Target, a transcriptional regulator from a Chloroflexota bacterium: MTTGDNPMPTMTEMNSDTRQELIDRLKRIEGQARGIQKMIDDGRDCEQVMTQIAALKAATHALSGEMLEAWTIFCMSHPDRFASPEVAARKMVDLVVKNSR

Starting antibody Fv, heavy and light variable domains: VH: EVQLQESGPSLVKPSQTLSLTCSVTGDSITDRSWSWIRKFPGNKLEYMGYISLDGDTYYHPSLKSRISITRDTSKNQYYLQLNSVTTEDTATYYCARTGLEYWGQGTSVTVSS VL: DIVLTQSPATLSVTPGDSVSLSCRASQSVNVNLHWYQQKSHESPRLLIKYTRILVSGIPSRFSGSGSGTDFTLSINSVETEDFGMYFCQQNQVQPNTFGGGTKLEIK

Modelled complex:
């Protein structure tokens, strides 16, 4: 049983490969953010800084995509976690909608 | 489609270093994590470790003192080094994308005098 | 390390028989248990991921079930191409570990 009645997984229920890949993508994002800080301190061109901010947004979006994929796979492998297939589908759609904001 | 192919020597002398190359096509090695696995005589499989998309590594604790996994992103290759080998390191070595759905064909390595 | 114990070590059957292969984990791996087939002189081939998800291109006669510590690979109506070694693998925690294998052979 996960946290209360929430059918969605905790990170401990995800496999070690998935957890490590998510952490590694966050490490890349952290390095990108630190690089942008240095560009600002160095007085780099604003357009160059904006290009790097766009890359950071893309990396964060890719991370969210990997997370959604992992959650979808988990849901497919645990149909008994949900009251019905319709409830499982609604939960997954809600997560996709939330991620696309 | 991602494809992996191992290459390297088929015979290594005890106490020397085993060095293997995995050539990857159909995927960039900086987009995923990449693993090494070996199969001993008698069909025992052992997960050796991986290199992550950022170049960080994980190694099986029993190998940690003598294993190294590295990569060359310009060649789209990653590598296994296993130092101080013994006859107990005789195995078929596989490279695979982490998650272990895509495997190379395997390369047989014998450690013998 | 999580030990995966496969049984039986060898299973002798006639084509057309239905079989079940067992994999038992020394501690819970949730659903992070995967099944591989390996034929002579080939690399392992993933059949079932996450306990029960059939990999694209794998015949529907293969299925998986279980959770936690007890897992089963089932083959409904074994075909001649199915003979070979079968391994389970867990990636719940590192190190990833494999079972000792079940050899499926013709009777």
């Amino acid at each position: 049983m996960t946290t209360g009645d929430n059918p969605m997984p905790t990170m401990t229920e995800m496999n070690s490969d998935t957890r490590q890949e998510l952490i590694d993508r966050l490490k890349r994002i952290e390095g990108q953010a630190r690089g942008i800080q240095k560009m600002i301190d160095d007085g780099r061109d604003c357009e160059q800084v904006m290009t790097q901010i766009a890359a950071l947004k893309a990396a964060t979006h890719a991370l969210s995509g990997e997370m959604l994929e992992a959650w979808t796979i988990f849901c497919m492998s645990h149909p008994d976690r949900f009251a019905s297939p319709e409830v499982a589908a609604r939960k997954m759609v809600d997560l996709v909608v939330k991620n696309s904001r | 489609e991602v494809q992996l192919q191992e290459s390297g020597p088929s015979l290594v002398k005890p106490s020397q270093t085993l060095s293997l190359t995995c050539s990857v096509t159909g995927d960039s090695i900086t987009d995923r994590s990449w693993s090494w696995i070996r199969k001993f005589p008698g069909n025992k499989l052992e997960y050796m470790g991986y290199i992550s998309l950022d170049g960080d590594t994980y190694y099986h604790p029993s190998l940690k003192s003598r294993i190294s996994i590295t990569r060359d992103t310009s060649k789209n290759q990653y590598y296994l080094q296993l130092n101080s080998v013994t006859t107990e390191d005789t195995a078929t070595y596989y490279c695979a994308r982490t998650g272990l759905e895509y495997w190379g064909q395997g390369t047989s390595v014998t450690v013998s005098s | 390390d999580i030990v995966l114990t496969q049984s039986p070590a060898t299973l002798s059957v006639t084509p057309g028989d239905s079989v079940s292969l067992s994999c038992r984990a020394s501690q819970s791996v949730n659903v992070n248990l995967h099944w591989y087939q390996q034929k002579s002189h080939e690399s392992p081939r993933l059949l079932i991921k996450y306990t029960r998800i059939l990999v694209s291109g794998i015949p529907s006669r293969f299925s998986g079930s279980g959770s936690g510590t007890d897992f089963t690979l089932s083959i409904n109506s074994v075909e001649t191409e199915d003979f070979g070694m079968y391994f389970c693998q867990q990636n719940q925690v590192q190190p990833n570990t494999f079972g000792g294998g079940t050899k499926l052979e013709i009777k």

The site is mostly helical. One stretch runs from T12 to R28, with a short loop at M14 and N15, and carries the acidic E13, D17, E21 and D24 and the basic R19, K27, R25 and R28. A second patch comprises helical I73, M76 and S77 and loop residues H78 and P79.

Binder residues are marked heavy or light and numbered sequentially along each chain, rather than by an antibody scheme; unmarked residues belong to the target. All structures and binding effects here are computed, not measured. Each variant is made from, and compared with, the parent sequence, meaning the best design so far.

The first variant is light V31->P + light I53->Q, in CDR-L1 and CDR-L2. The starting design cannot be placed reliably on the target, so neither old residue has known contacts. Relative to the parent sequence, the pair is predicted to make the interaction weaker. The variant cannot be placed either, which leaves no structural explanation, and both substitutions are dropped.

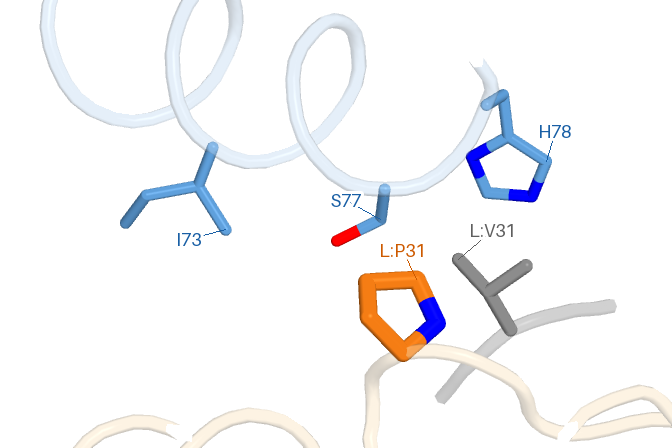
Light V31->P near target I73, S77 and H78, with the old side chain gray, the new one orange and target residues blue. Each close-up shows one of several predicted models, with close polar atoms joined by dashes; the text counts only contacts that most of the models share.

Heavy S33->I + light N96->Q changes CDR-H1 and CDR-L3, again with no known contacts to lose. This variant is modelled as an improved binder, and it settles into a defined position. Heavy I33 lies against D17, Q20 and E21, while light Q96 hydrogen bonds to D17. Isoleucine plausibly covers the carbon portions of those polar side chains, and glutamine reaches farther than asparagine, though this variant cannot divide the credit. Both are carried forward.

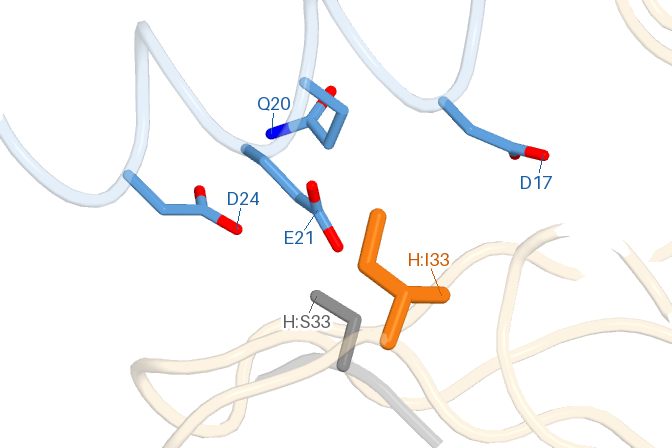
Heavy S33->I beside target D17, Q20, E21 and D24.

Light V31->L + light N32->A alters neighbors in CDR-L1. Light V31 rests against S77 and H78, and light N32 contacts N15 and hydrogen bonds to the E13 backbone. If the binder takes on both, its engagement is expected to be impaired. The placement becomes uncertain again. Alanine cannot supply the side-chain hydrogen bond and leucine may crowd the second patch, so either could be responsible. The parent sequence stands.

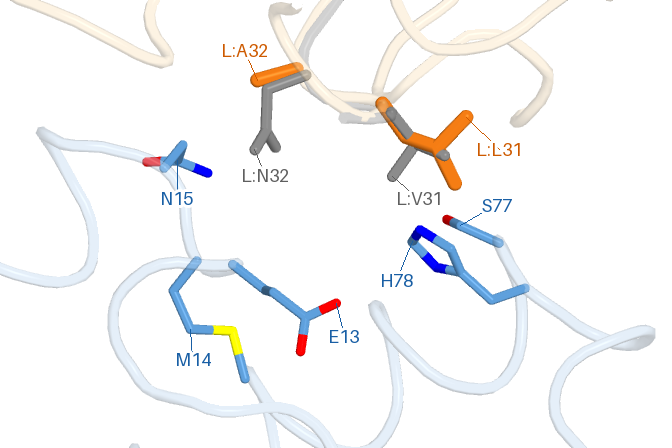
Light V31->L + light N32->A, with target E13, M14, N15, S77 and H78.

Heavy S52->Y replaces a CDR-H2 serine that hydrogen bonds to D24. The substitution makes the predicted interaction much weaker, and no dependable model of the complex remains. Tyrosine also has a hydroxyl, but carries it at the end of a large ring, which probably cannot fit where serine meets the helix. The serine stays.

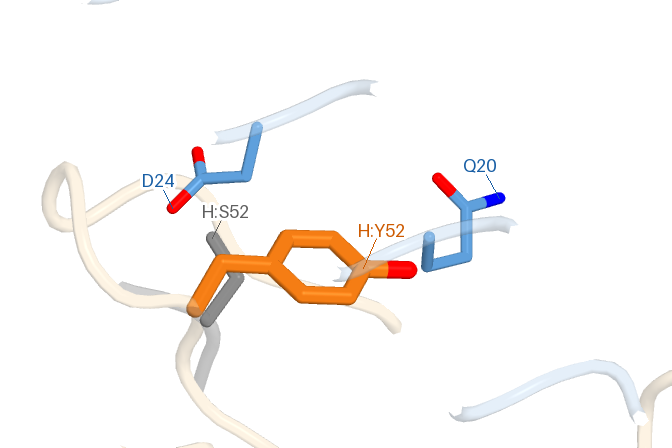
Heavy S52->Y near target Q20 and D24.

Heavy T98->S removes a methyl group from a CDR-H3 residue that hydrogen bonds to D17. The variant behaves in the calculation as an improved binder. Heavy S98 still touches D17 but now hydrogen bonds to E21. The heavy G99 backbone gains a hydrogen bond to D17 as light N91 loses one, and light R52 gains one to the S77 backbone. The smaller side chain may let the loop sit better against the two acids. This becomes the parent sequence.

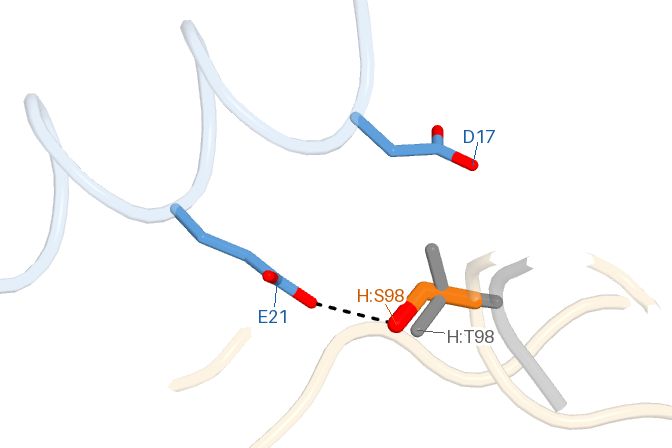
Heavy T98->S with target D17 and E21.

Heavy I33->S restores the starting residue, removing a side chain that now lies against Q20 and E21; the backbone at this position also hydrogen bonds to E21. With this reversion, engagement is predicted to be severely impaired, and the binder loses its defined position. Because the substitution is made alone, it shows that the modelled complex depends on heavy I33, probably for surface coverage that serine is too small to give. Isoleucine is retained.

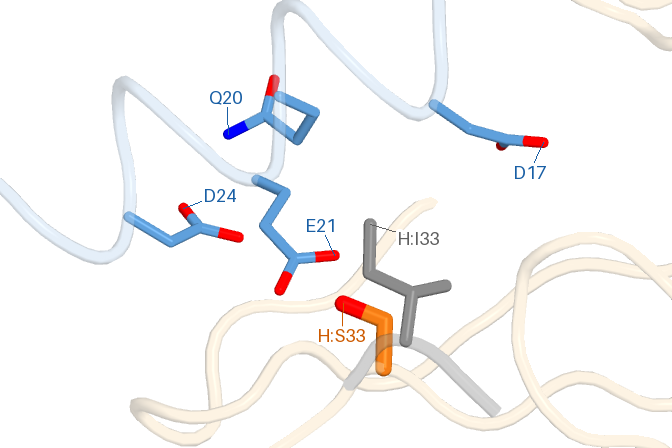
Heavy I33->S beside target D17, Q20, E21 and D24.

Heavy I33->Y + light R52->K changes the same position along with a CDR-L2 arginine, which touches S77 and P79 and hydrogen bonds to the S77 backbone. Relative to the parent sequence, the computed interaction is much weaker, with no reliable placement. Tyrosine may be too bulky for the space isoleucine fills, and lysine keeps the charge but lacks arginine's broad hydrogen-bonding tip. The two effects cannot be separated, and neither substitution is kept.

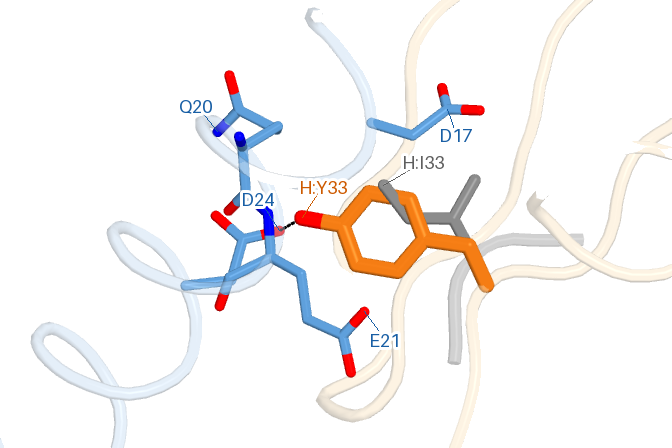
Heavy I33->Y near target D17, Q20, E21 and D24.

Heavy D54->I replaces a CDR-H2 aspartate that sits close to the like-charged D24. The result is predicted to be an improved binder. Heavy I54 lies against D24, K27 and R28. The gain probably comes from relieving charge repulsion while adding nonpolar contact with the long stems of the lysine and arginine. The substitution is carried forward.

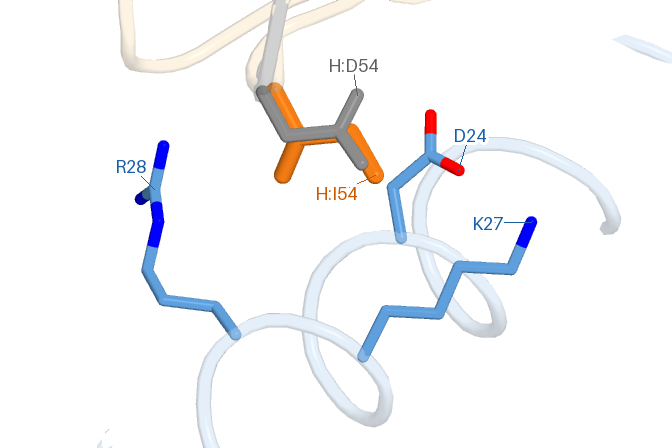
Heavy D54->I with target D24, K27 and R28.

Heavy S52->G + heavy S98->N changes two serines, the first hydrogen bonded to D24 and the second touching D17 and hydrogen bonded to E21. If the binder takes on this pair, its modelled engagement is impaired. Heavy N98 keeps the serine's contacts, but heavy G52 hardly reaches D24. New contacts appear, including a salt bridge from heavy R32 to E66, while the heavy I33 backbone bond to E21, the heavy I54 contact with D24 and the heavy D56 salt bridge to K27 disappear. The missing hydroxyl at heavy position 52 is a plausible cause, although the larger asparagine could also shift the loops. Both serines stay.

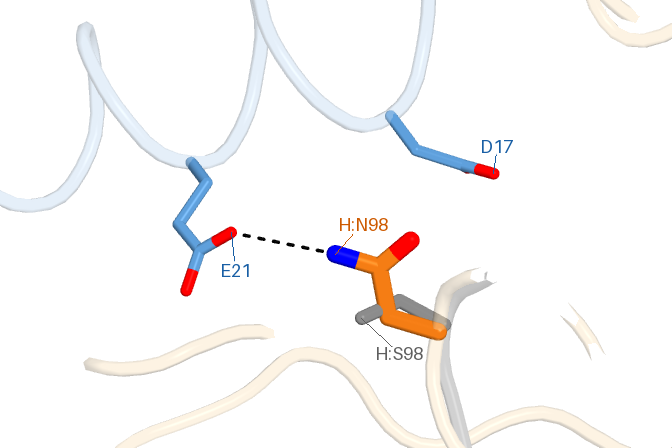
Heavy S98->N with target D17 and E21.

In light V31->A + light Y50->A, the valine is the one resting on S77 and H78, and the CDR-L2 tyrosine touches I73 and hydrogen bonds to N15. Together the substitutions make the predicted interaction stronger. Both alanines only graze the target, but light N30 gains a hydrogen bond to the T12 backbone and light I53 comes against I73. Removing bulk seems to let neighboring residues seat better, with neither alanine credited alone. The pair enters the parent sequence.

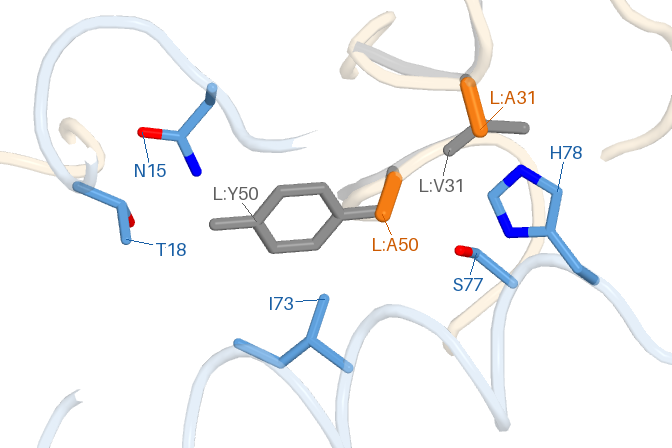
Light Y50->A + light V31->A, with target N15, T18, I73, S77 and H78.

Heavy I54->D + light A50->Y restores two starting residues, replacing an isoleucine now against D24 and K27 and an alanine at the edge of I73 and S77. This variant is modelled as a badly compromised binder. Heavy D54 makes little contact. Light Y50 regains its hydrogen bond to N15 and its contact with I73, but light I53 loses I73. The result fits an acid being unwelcome near D24 and a ring obstructing its neighbor, in unknown proportions. Neither reversion is kept.

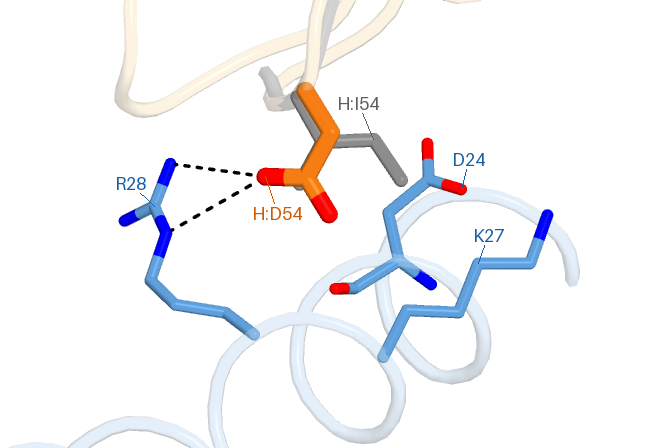
Heavy I54->D near target D24, K27 and R28.

Heavy R32->H + light N91->K changes a CDR-H1 arginine that forms a salt bridge with E21, and a CDR-L3 asparagine that touches N15 and hydrogen bonds to S16 through its backbone. With both in place, engagement is expected to be severely impaired. Heavy H32 scarcely reaches E21. Light K91 keeps the S16 bonds and forms a salt bridge with D17, but loses the N15 contact, and the heavy G99 backbone lets go of D17. The new charge pair apparently does not repay what is lost, and the parent sequence is unchanged.

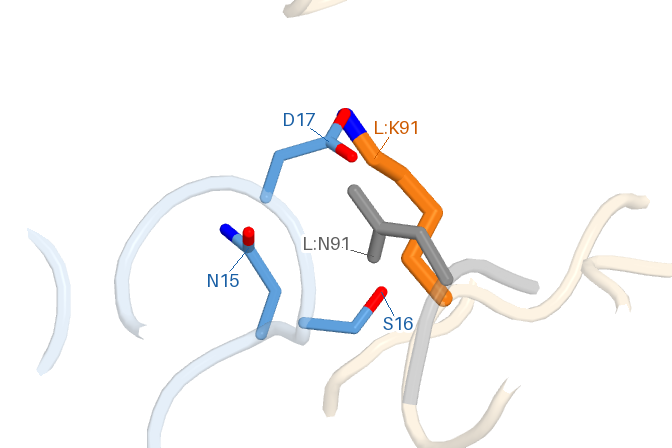
Light N91->K with target N15, S16 and D17.

Light N32->Y + light N91->L replaces both asparagines that touch N15, the first also bonded to the E13 backbone and the second to S16. Relative to the parent sequence, the predicted interaction is much weaker. Light Y32 still bonds to the E13 backbone and spreads across E13, M14 and N15. Light L91 keeps the backbone bonds to S16 but leaves N15, and light N30 loses contact with E13. These changes hardly explain so large a drop, though bulkier, less polar residues may suit this loop poorly. Both asparagines stay.

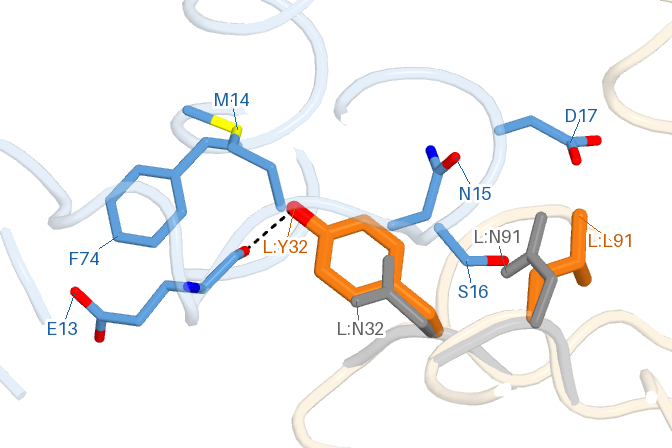
Light N32->Y + light N91->L, with target E13, M14, N15, S16, D17 and F74.

Heavy I54->L + light N91->P alters the isoleucine against D24 and K27 and the asparagine at N15 and S16. The variant behaves computationally as a compromised binder. Both new residues keep their predecessors' contacts, but the heavy D56 salt bridge to K27 is lost. Altered branching or proline's rigid backbone may nudge a loop, and the contacts do not say which. The pair is dropped.

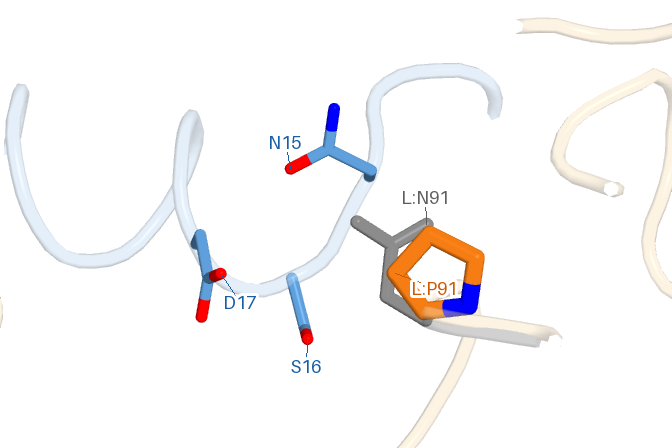
Light N91->P with target N15, S16 and D17.

Light N32->V changes only the asparagine that touches N15 and bonds to the E13 backbone. If the binder takes it on, engagement is predicted to be impaired. Valine still touches N15 but cannot make the hydrogen bond, and light N30 loses contact with E13. Light H34 gains a hydrogen bond to N15, and light N91 gains bonds to N15 and S16. These seem not to compensate for the looser hold on E13, so asparagine is retained.

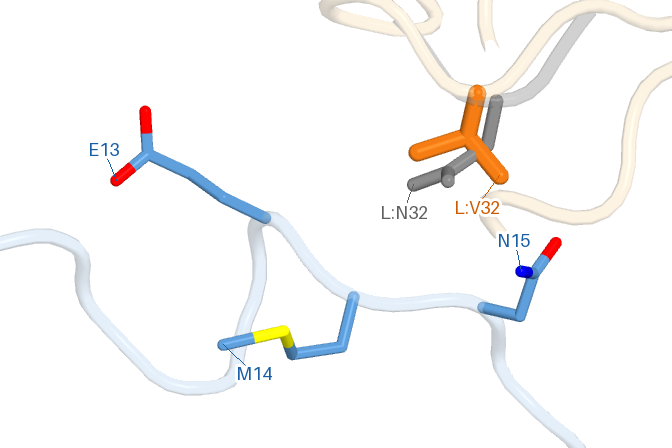
Light N32->V with target E13, M14 and N15.

Heavy R32->N changes only the arginine paired with E21. The substitution makes the computed interaction weaker. Heavy N32 is barely within reach of E21, and both the heavy I33 backbone and heavy S98 lose their hydrogen bonds to that glutamate, although heavy Y50 gains one to Q20 and light N91 one to D17. As with histidine, a shorter side chain without a firm positive charge forfeits the salt bridge, which probably steadies the surrounding bonds. The arginine stays.

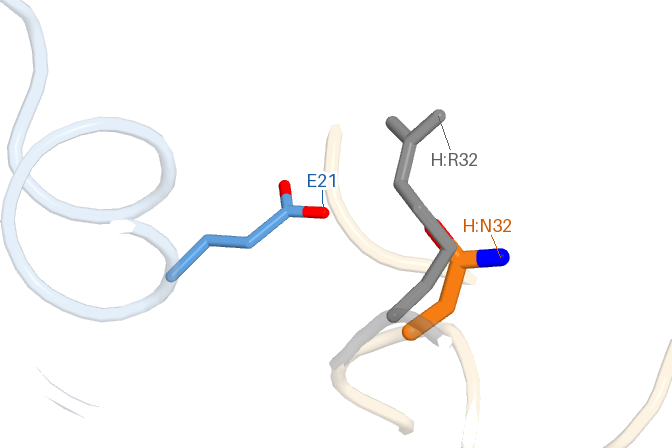
Heavy R32->N beside target E21.

The best design overall carries heavy S33->I + heavy D54->I + heavy T98->S + light V31->A + light Y50->A + light N96->Q. It is predicted to bind far better than the starting design, with moderate confidence in the modelled interface.

Its sequence: VH: EVQLQESGPSLVKPSQTLSLTCSVTGDSITDRIWSWIRKFPGNKLEYMGYISLIGDTYYHPSLKSRISITRDTSKNQYYLQLNSVTTEDTATYYCARSGLEYWGQGTSVTVSS VL: DIVLTQSPATLSVTPGDSVSLSCRASQSVNANLHWYQQKSHESPRLLIKATRILVSGIPSRFSGSGSGTDFTLSINSVETEDFGMYFCQQNQVQPQTFGGGTKLEIK

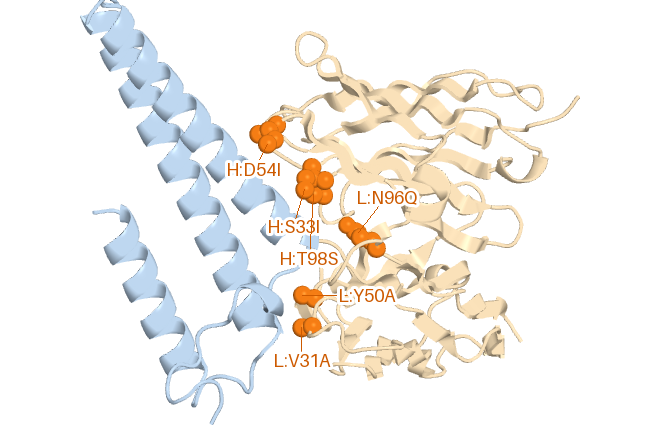
The whole final complex, with the target pale blue, the binder pale orange and side chains that differ from the start as orange spheres.

Along the helix from D17 to R28, the predictions favor a mix of polar anchors and medium-sized nonpolar side chains. E21 is best served by a long cation at heavy R32 and a small hydroxyl at heavy S98, D24 by the hydroxyl of heavy S52, and D17 by light Q96 and the heavy G99 backbone. Isoleucine suits both heavy position 33, over Q20 and E21, and heavy position 54, against D24 and K27. Heavy D56 pairs with K27, though it also lies near D24 and remains untested.

From T12 to S16, the predictions favor compact amides at light N30, N32 and N91, which hold this stretch largely through its backbone, helped by light Q92. At the second patch they favor alanines at light positions 31 and 50, supported as a pair, with light I53 against I73 and M76 and light R52 at S77 and P79.

They disfavor an acid at heavy position 54, a large ring at heavy position 52, serine at heavy position 33 and shortening heavy R32. Added bulk around N15 also fares poorly, though only in combined substitutions. A new hydrogen bond or salt bridge is no guarantee of a predicted gain here, particularly when it comes at the cost of contacts with E13 or E21.